Designing a minibinder against an alpha/beta hydrolase

A protein surface rich in charged side chains poses a difficult chemical problem. Water already satisfies those groups, so a binder that covers them must offer hydrogen bonds and salt bridges in exchange, while fitting whatever nonpolar surface lies between them. The site considered here, on an alpha/beta hydrolase fold-3 domain-containing protein from Gammaproteobacteria, was of this kind: helices bearing arginine and glutamate lay beside a short, largely nonpolar strand.

The target sequence was: MPDTQSLEDREYAHSPRRWARDAEGTLAHQAELGRTLREAHPPQRLAYGDADHAWLHLHRPAGDGPLPLMIFLHGGYWKALDATATDFMAKSWLARGWAFASLNYPLAPAATLETLIAESTRGVRYLLERCEALGLSGRVRLGGHSAGAHLALMSCLAPECAKAIEALWLISGVYDLRPLLGTSIAQPLDLDQARARRLSPLCQSLAGLPPLDLIHGEQDPPVFQRQGEALAAQAERDGVPATVTLMPGCDHFDILEHADTAPSRHLL

The starting binder, 80 residues long, was: MTLEEIEAVSQRFIDRLDYLIETGGSDEEFQRLMNNVFSFAERHPYNRSADAAYLKVKRWAYRNGRPYTVKYDPDAPDDD

The predicted pose of the binder on its target:
């Protein structure tokens, strides 16, 4: 039930940069960590399609396989960044004996949000279908940050992906697009009410999804924290196990440097 | 609800938190408070007072080892 909300209130509430200690500095640091990792231990670059966006970085630990896999989708409100933004996250997963795939996808407005979802799903399927060939065990988790958490979840609404993914790892995600209508954030998406409803996880049945590990920062905007809680409640109603973890001291951006320390019923 | 009424209800959640702290409330009481302030903030999205109450209850509960996430309770009342 809406009370008297201005467009400005919705803009502020959904603008994590305005709530973070130093969003630009944090992103720059993460990019440098990623660059350092790629120079020291280059990932395998794989094409999951012919388009320029259709690539991923597969990071592998040293040693013999077969390896479990974390597939990860970057944030950026569907309009910014690329898969190199989350290469730095591979280091902690590799230290645990996991392969880590940073999956790229097309961006709005050049592509529609439906296309972003379809291409993200295609990239996930590519990896699932190639586990043996890539030295992967077939034990796969799918994760994402912010807009990427949205894409990860929407990709798992496809039953063949849901069956193959053992858990979703969703960090500071966006699960309801309806409040974005009319904001500058949604402008590149060209959303209307019907599409916003259809493309929002909170408006879908979650039945059949793998367990959800939902993570948000203590300093995330309240809207991200509330949507994570709402998604967990809906998952429980739909028979899907869900865990919600609050990361102390983390904002929307620096949470990525610490999220691997969150308890997960399905990490192992 | 007017903005003034939302502010007053938000303050009552904070007062309830303070009461449970003073009296040594049970985990069940803190969990109900967490659920109720969440539901209120959901009904008044982006209202600063409602969100502030939600965050204050959640942060205190986390820091003090009490229930700090929402737990679905099918037997809970729909309102207050």
């Amino acid at each position: 039930m809406p009370d008297t909300q201005s467009l400005e209130d919705r803009e502020y509430a959904h603008s994590p940069r305005r709530w973070a200690r130093d969003a630009e500095g944090t992103l720059a640091h993460q990019a440098e960590l990623g660059r350092t990792l790629r120079e020291a231990h280059p990932p395998q670059r794989l094409a999951y399609g012919d388009a320029d966006h259709a690539w991923l970085h597969l990071h592998r630990p040293a040693g013999d396989g077969p390896l479990p896999l974390m597939i990860f989708l970057h944030g950026g409100y569907w309009k910014a960044l690329d898969a190199t933004a989350t290469d730095f996250m591979a280091k902690s997963w590799l230290a645990r004996g996991w392969a880590f795939a940073s999956l790229n996808y097309p961006l709005a407005p050049a592509a529609t949000l439906e296309t972003l979802i379809a291409e993200s799903t295609r990239g996930v399927r590519y990896l699932l279908e190639r586990c043996e060939a890539l030295g992967l065990s077939g034990r796969v988790r799918l994760g994402g940050h912010s807009a990427g958490a949205h894409l990860a979840l929407m990709s798992c609404l496809a039953p063949e992906c849901a069956k193959a993914i053992e858990a979703l790892w969703l960090i500071s995600g966006v699960y309801d697009l309806r409040p974005l209508l009319g904001t500058s954030i949604a402008q590149p998406l060209d959303l209307d009410q019907a599409r916003a409803r259809r493309l929002s996880p909170l408006c879908q049945s979650l039945a059949g999804l793998p367990p959800l590990d939902l993570i948000h920062g203590e300093q995330d905007p309240p809207v991200f924290q509330r949507q994570g809680e709402a998604l967990a409640a809906q998952a429980e109603r739909d028979g899907v196990p869900a865990t919600v973890t609050l990361m102390p001291g983390c904002d929307h951006f620096d949470i990525l440097e610490h999220a691997d320390t969150a308890p997960s019923r399905h990490l192992l | 609800m007017t903005l003034e009424e939302i502010e007053a209800v938000s303050q009552r959640f904070i007062d309830r938190l303070d009461y449970l702290i003073e009296t040594g409330g049970s985990d069940e009481e803190f969990q109900r408070l967490m659920n109720n302030v969440f539901s209120f903030a959901e009904r008044h999205p982006y209202n600063r007072s409602a969100d502030a109450a939600y965050l204050k209850v959640k942060r205190w509960a986390y820091r003090n080892g009490r229930p700090y996430t929402v737990k679905y309770d099918p037997d809970a009342p729909d309102d207050d």

All structures and effects on binding below were computed predictions, presumably reasonable but never measured. Each variant was made from the best design so far, called the template, and compared with it.

1. For F to M at position 38, the prediction in short was worse binding. In the binder's second helix, F38 rested against target R226, E229 and A230. Methionine reached the same residues, but a backbone hydrogen bond from binder P45 to target Q5 disappeared. A flexible chain may have covered this patch less well than a rigid phenyl ring. The starting design remained the template.

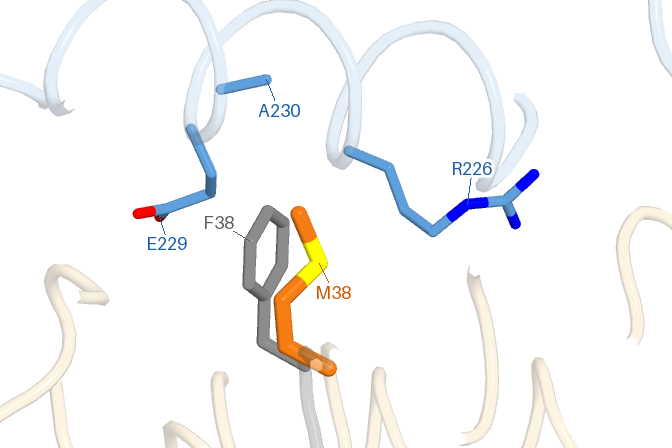
F to M at binder position 38 beside target R226, E229 and A230, with the old side chain gray, the new one orange and target residues blue. In every panel, a dashed line is a polar contact in that particular model; some don't hold up in repeat predictions, and the text doesn't count them.

2. Changing L to E at position 3 and Y to W at position 62 was expected to raise affinity. Position 3, in the first helix, made no lasting contact with the target in either form. In the third helix, Y62 had lain against target L246 and P248, whereas tryptophan spread along V244, T245 and L246. Binder Y46 gained contact with target D9, while binder T69, V70 and Y72 each lost an interaction. The broader ring plausibly suited the nonpolar strand, although the changes were not tested separately. Both were carried forward.

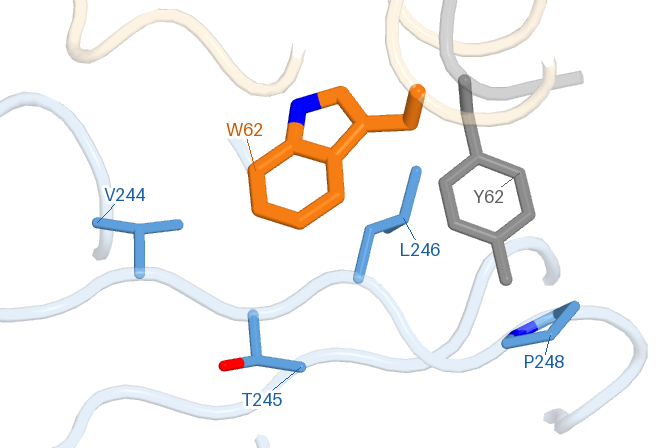
Y to W at binder position 62, with target V244, T245, L246 and P248.

3. With Y to Q at position 54, L to V at position 55 and Y to F at position 72, the modelled association was far weaker than the template's. In the third helix, Y54 had lain across target Q225, R226 and E229 and hydrogen-bonded to E229, while L55 touched target P222. Loop residue Y72 only grazed target A233. The variant could not be placed reliably, so lost packing along the helix was only a likely explanation. It was discarded.

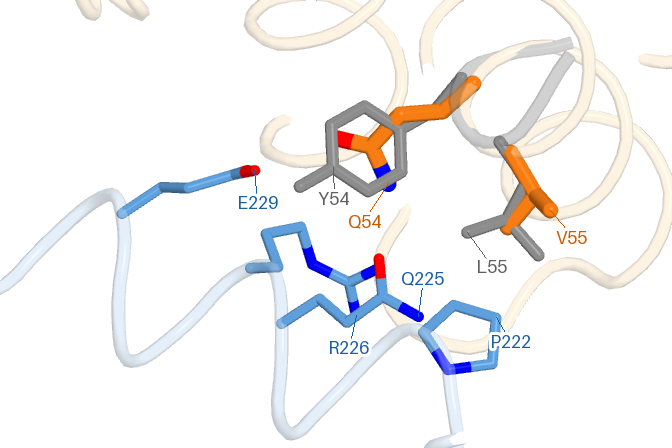
Y to Q at binder position 54 and L to V at 55, with target P222, Q225, R226 and E229.

4. Y to R at position 54, K to N at position 58 and Y to H at position 72 likely made binding much worse. In the template, K58 reached from the third helix to form a salt bridge with target E229, hydrogen-bond to Q225 and touch L246. No dependable complex emerged for the variant. Asparagine lacks lysine's reach and charge, and arginine at 54 may have been repelled by target R226. None of the changes was kept.

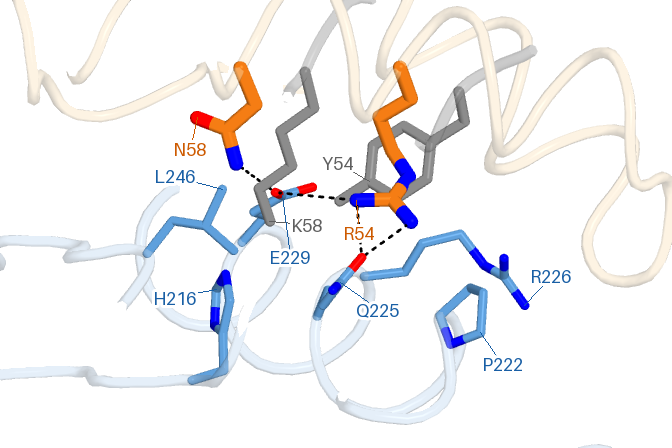
Y to R at binder position 54 and K to N at 58, with target Q225, R226, E229 and L246.

5. Changing A to S at position 41 was expected to lower affinity. Both side chains, in the second helix, merely brushed target R226, so the contacts did not explain the loss. The template stood.

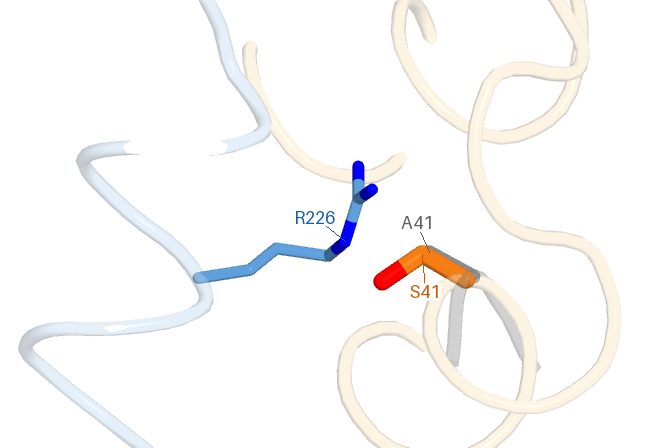
A to S at binder position 41, with target R226.

6. With M to Y at position 34, predicted binding was stronger than in the template. The methionine, in the second helix, had no persistent partner on the target. Tyrosine lay against target E229 and hydrogen-bonded to it, and binder E42 gained packing against target R226. The ring presumably held its hydroxyl within reach of the carboxylate, supplying a donor that methionine lacked. This variant became the template.

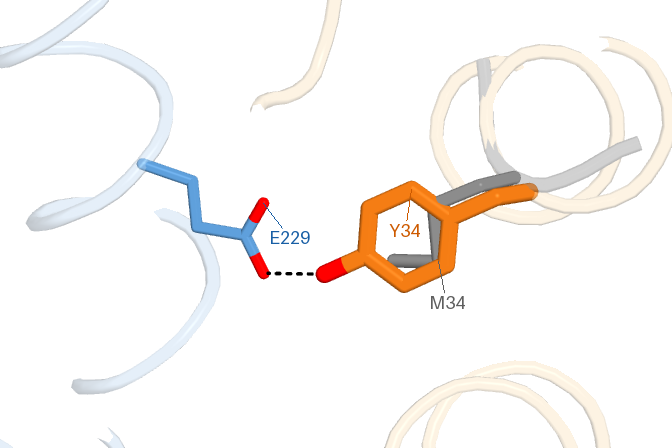
M to Y at binder position 34, with target E229.

7. For I to L at position 14, A to S at position 41 and D to N at position 51, the forecast was better binding. Position 14, in the first helix, had no stable target contact before or after. S41 now pressed against target R226 and hydrogen-bonded to it. In the third helix, N51 kept the aspartate's contact with target P222 but replaced its salt bridge to R226 with a hydrogen bond. The backbone of binder P45 also bonded to R226, while binder E42 lost its salt bridge to that arginine and binder Y46 left target V223. Neutral partners had thus replaced charged ones around R226. Since serine alone had been unfavorable, its effect seemingly depended on the accompanying changes. All three entered the template.

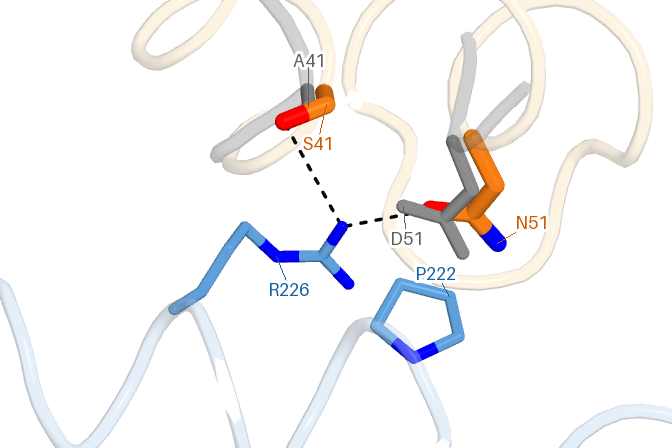
D to N at binder position 51 and A to S at 41, with target P222 and R226.

8. Changing Y to D at position 72 was expected to leave affinity about the same. In the current template this loop tyrosine leaned on target A233 and R237, whereas aspartate formed a salt bridge with R237. The charge pair apparently made up for the lost packing, and Y72 was retained.

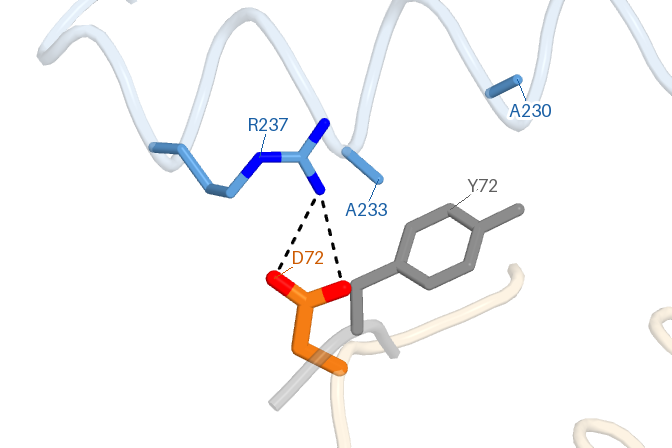
Y to D at binder position 72, with target A230, A233 and R237.

9. With Y to R at position 34 and W to L at position 62, computed binding was far weaker than in the template. Arginine exchanged tyrosine's packing and hydrogen bond at target E229 for a salt bridge. Leucine touched only target L246, giving up V244 and T245, and binder V70 lost its backbone hydrogen bond to E229, which the template had by then regained. Gains elsewhere, including a salt bridge from binder R59 to target E218, did not compensate. The loss of either ring, or both, could have been responsible, and both stayed in the template.

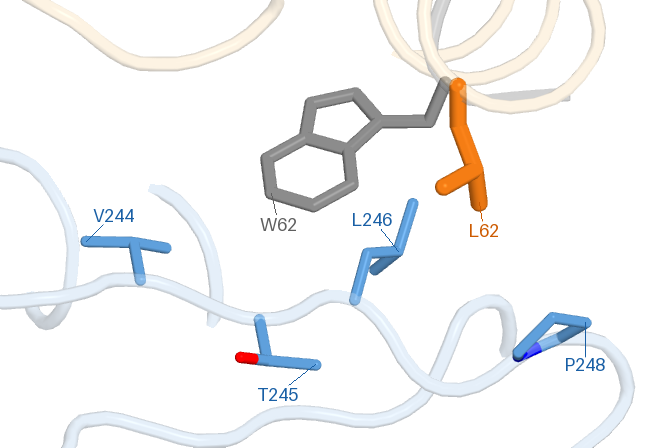
W to L at binder position 62, with target V244, T245, L246 and P248.

10. R to V at position 48, K to M at position 58 and R to A at position 63 gave, in brief, much worse predicted binding. All lay in the third helix. R48 had no regular target contact, but K58 and R63 had formed salt bridges with target E229 and E218, respectively. No trustworthy arrangement was found for the variant, perhaps because those glutamates had lost their positive partners. It was set aside.

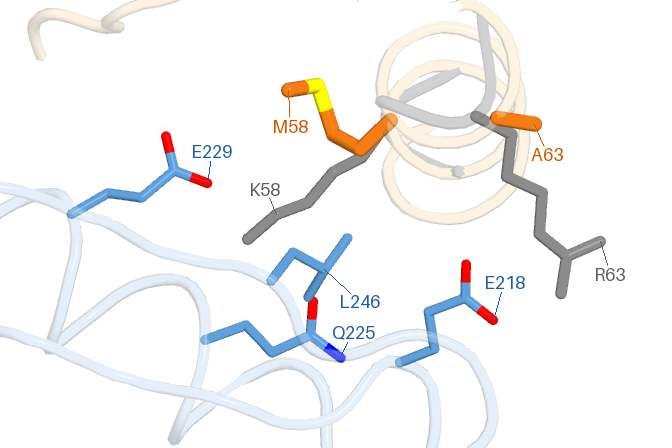
K to M at binder position 58 and R to A at 63, overlaid on the template's pose, with target E218, Q225, E229 and L246.

11. Changing F to L at position 38 and R to K at position 59 was expected to reduce affinity. Leucine kept phenylalanine's contact with target R226 but lost that with E229. In the third helix, lysine still touched target E218 but lacked arginine's hydrogen bond to its backbone. Each conservative change therefore removed an interaction, and either might have mattered. Neither was adopted.

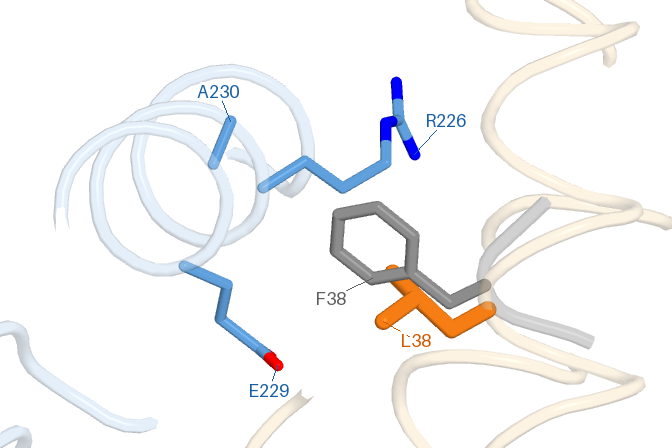
F to L at binder position 38, with target R226, E229 and A230.

12. With V to K at position 70, the predicted hold on the target was far weaker than the template's. This loop valine had nestled against target E229 and formed a backbone hydrogen bond to it. Although lysine might seem a natural partner for glutamate, the variant had no convincing placement. A compact, branched side chain may have been needed to seat the loop. Valine was kept.

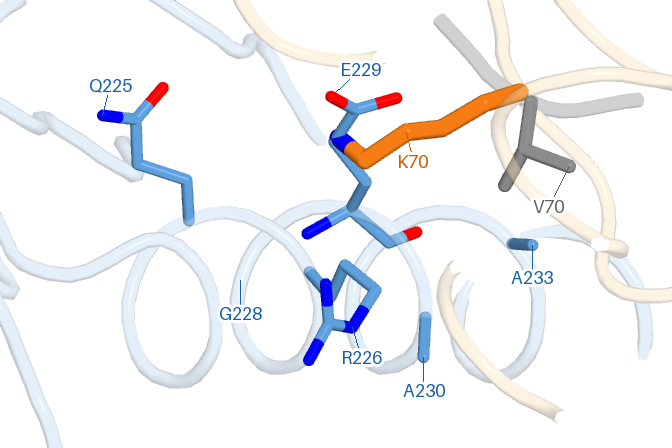
V to K at binder position 70, overlaid on the template's pose, with target Q225, E229 and A233.

13. For Y to R at position 54 and R to K at position 59, the likely result was much worse binding. Y54 had covered target P222, Q225 and R226 and hydrogen-bonded to E229. Arginine bonded to the P222 backbone and still touched R226, but brought like charges close together. K59 traded the bond to the target E218 backbone for a salt bridge with that residue. Binder S41 also lost its packing against R226, and binder K58 its hydrogen bond to Q225, suggesting that repulsion had disturbed neighboring contacts. The template was unchanged.

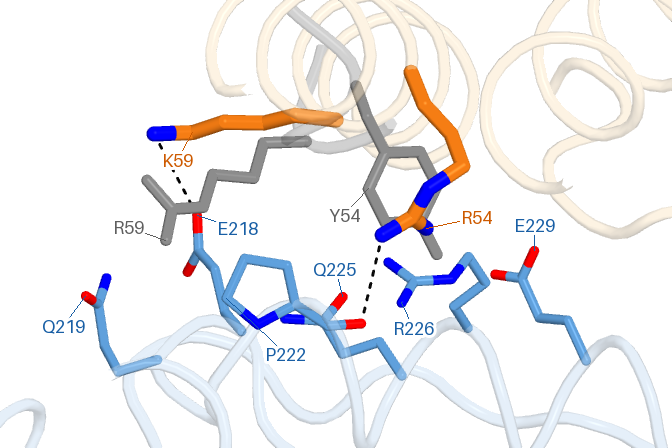
Y to R at binder position 54 and R to K at 59, with target E218, P222, Q225, R226 and E229.

14. Changing Y to E at position 54 and R to T at position 59 was expected to lower affinity sharply. With no reliable complex to inspect, the reasons could only be inferred. Glutamate removed the ring and put a negative charge where tyrosine had bonded to target E229, while threonine was probably too short to reach target E218. Both changes were dropped.

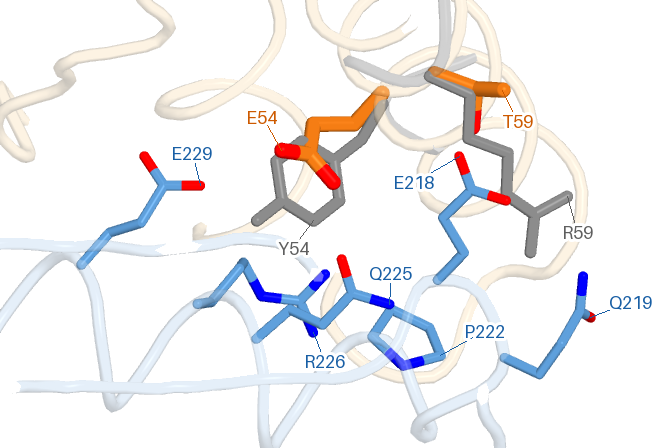
Y to E at binder position 54 and R to T at 59, overlaid on the template's pose, with target E218, R226 and E229.

15. With T to N at position 69, modelled binding was weaker than in the template. Both loop residues touched target V244, but binder W62 shifted from target V244 and T245 toward P248. Binder Y68 gained a hydrogen bond to the V244 backbone, and binder R59 a salt bridge with target E218. Poorer coverage of the strand by tryptophan may have outweighed these gains. Threonine stayed.

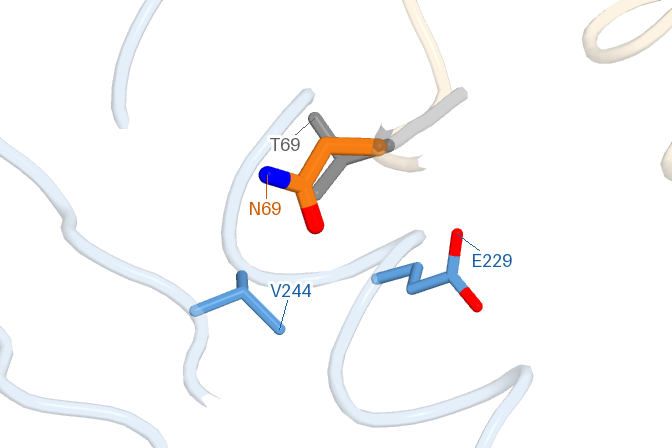
T to N at binder position 69, with target E229 and V244.

16. For F to Y at position 38 and Y to R at position 54, the prediction was much worse binding. Both original rings had engaged target R226 and E229, and the variant could not be positioned with confidence. The result matched the other variants carrying R54, so it revealed little about the added hydroxyl at 38. Neither change was kept.

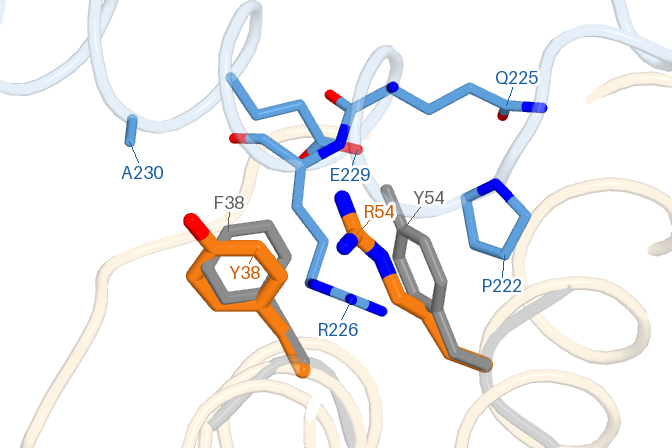
Y to R at binder position 54 and F to Y at 38, overlaid on the template's pose, with target P222, Q225, R226 and E229.

The best design was variant 7, which had a confidently modelled interface and was predicted to bind far better than the start. It carried L to E at position 3, I to L at 14, M to Y at 34, A to S at 41, D to N at 51 and Y to W at 62.

Its sequence was: MTEEEIEAVSQRFLDRLDYLIETGGSDEEFQRLYNNVFSFSERHPYNRSANAAYLKVKRWAWRNGRPYTVKYDPDAPDDD

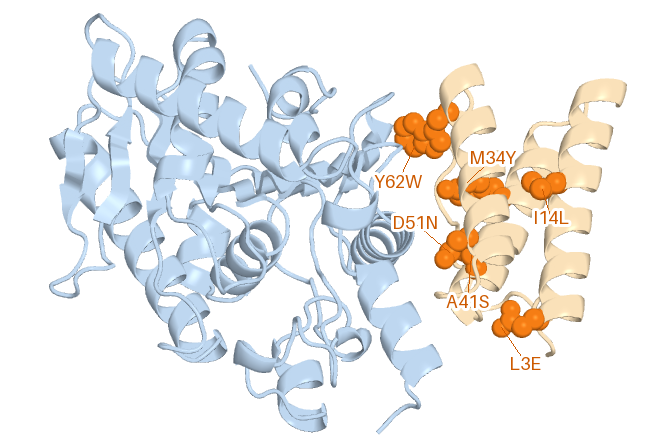
The whole final complex, with the target pale blue, the binder pale orange and side chains that differ from the start as orange spheres.

Against this target, the predictions favored a binder that surrounded target R226 and E229 with aromatic rings and hydrogen bonds: tyrosine at 34 and 54, phenylalanine at 38, and serine at 41 together with asparagine at 51. They also favored positive side chains facing the glutamates, with binder K58 at target E229 and binder R59 and R63 at target E218. Tryptophan at 62 covered the target strand from V244 to L246, while threonine at 69 and valine at 70 suited the following binder loop. Position 72 accepted either tyrosine or aspartate.

The predictions argued against nonaromatic residues at 38, serine at 41 on its own, asparagine at 69 and lysine at 70. Every variant that replaced binder Y54 or K58, or shrank W62, was predicted to bind far worse. Those changes always came with others, but the cautious course was to preserve all three side chains.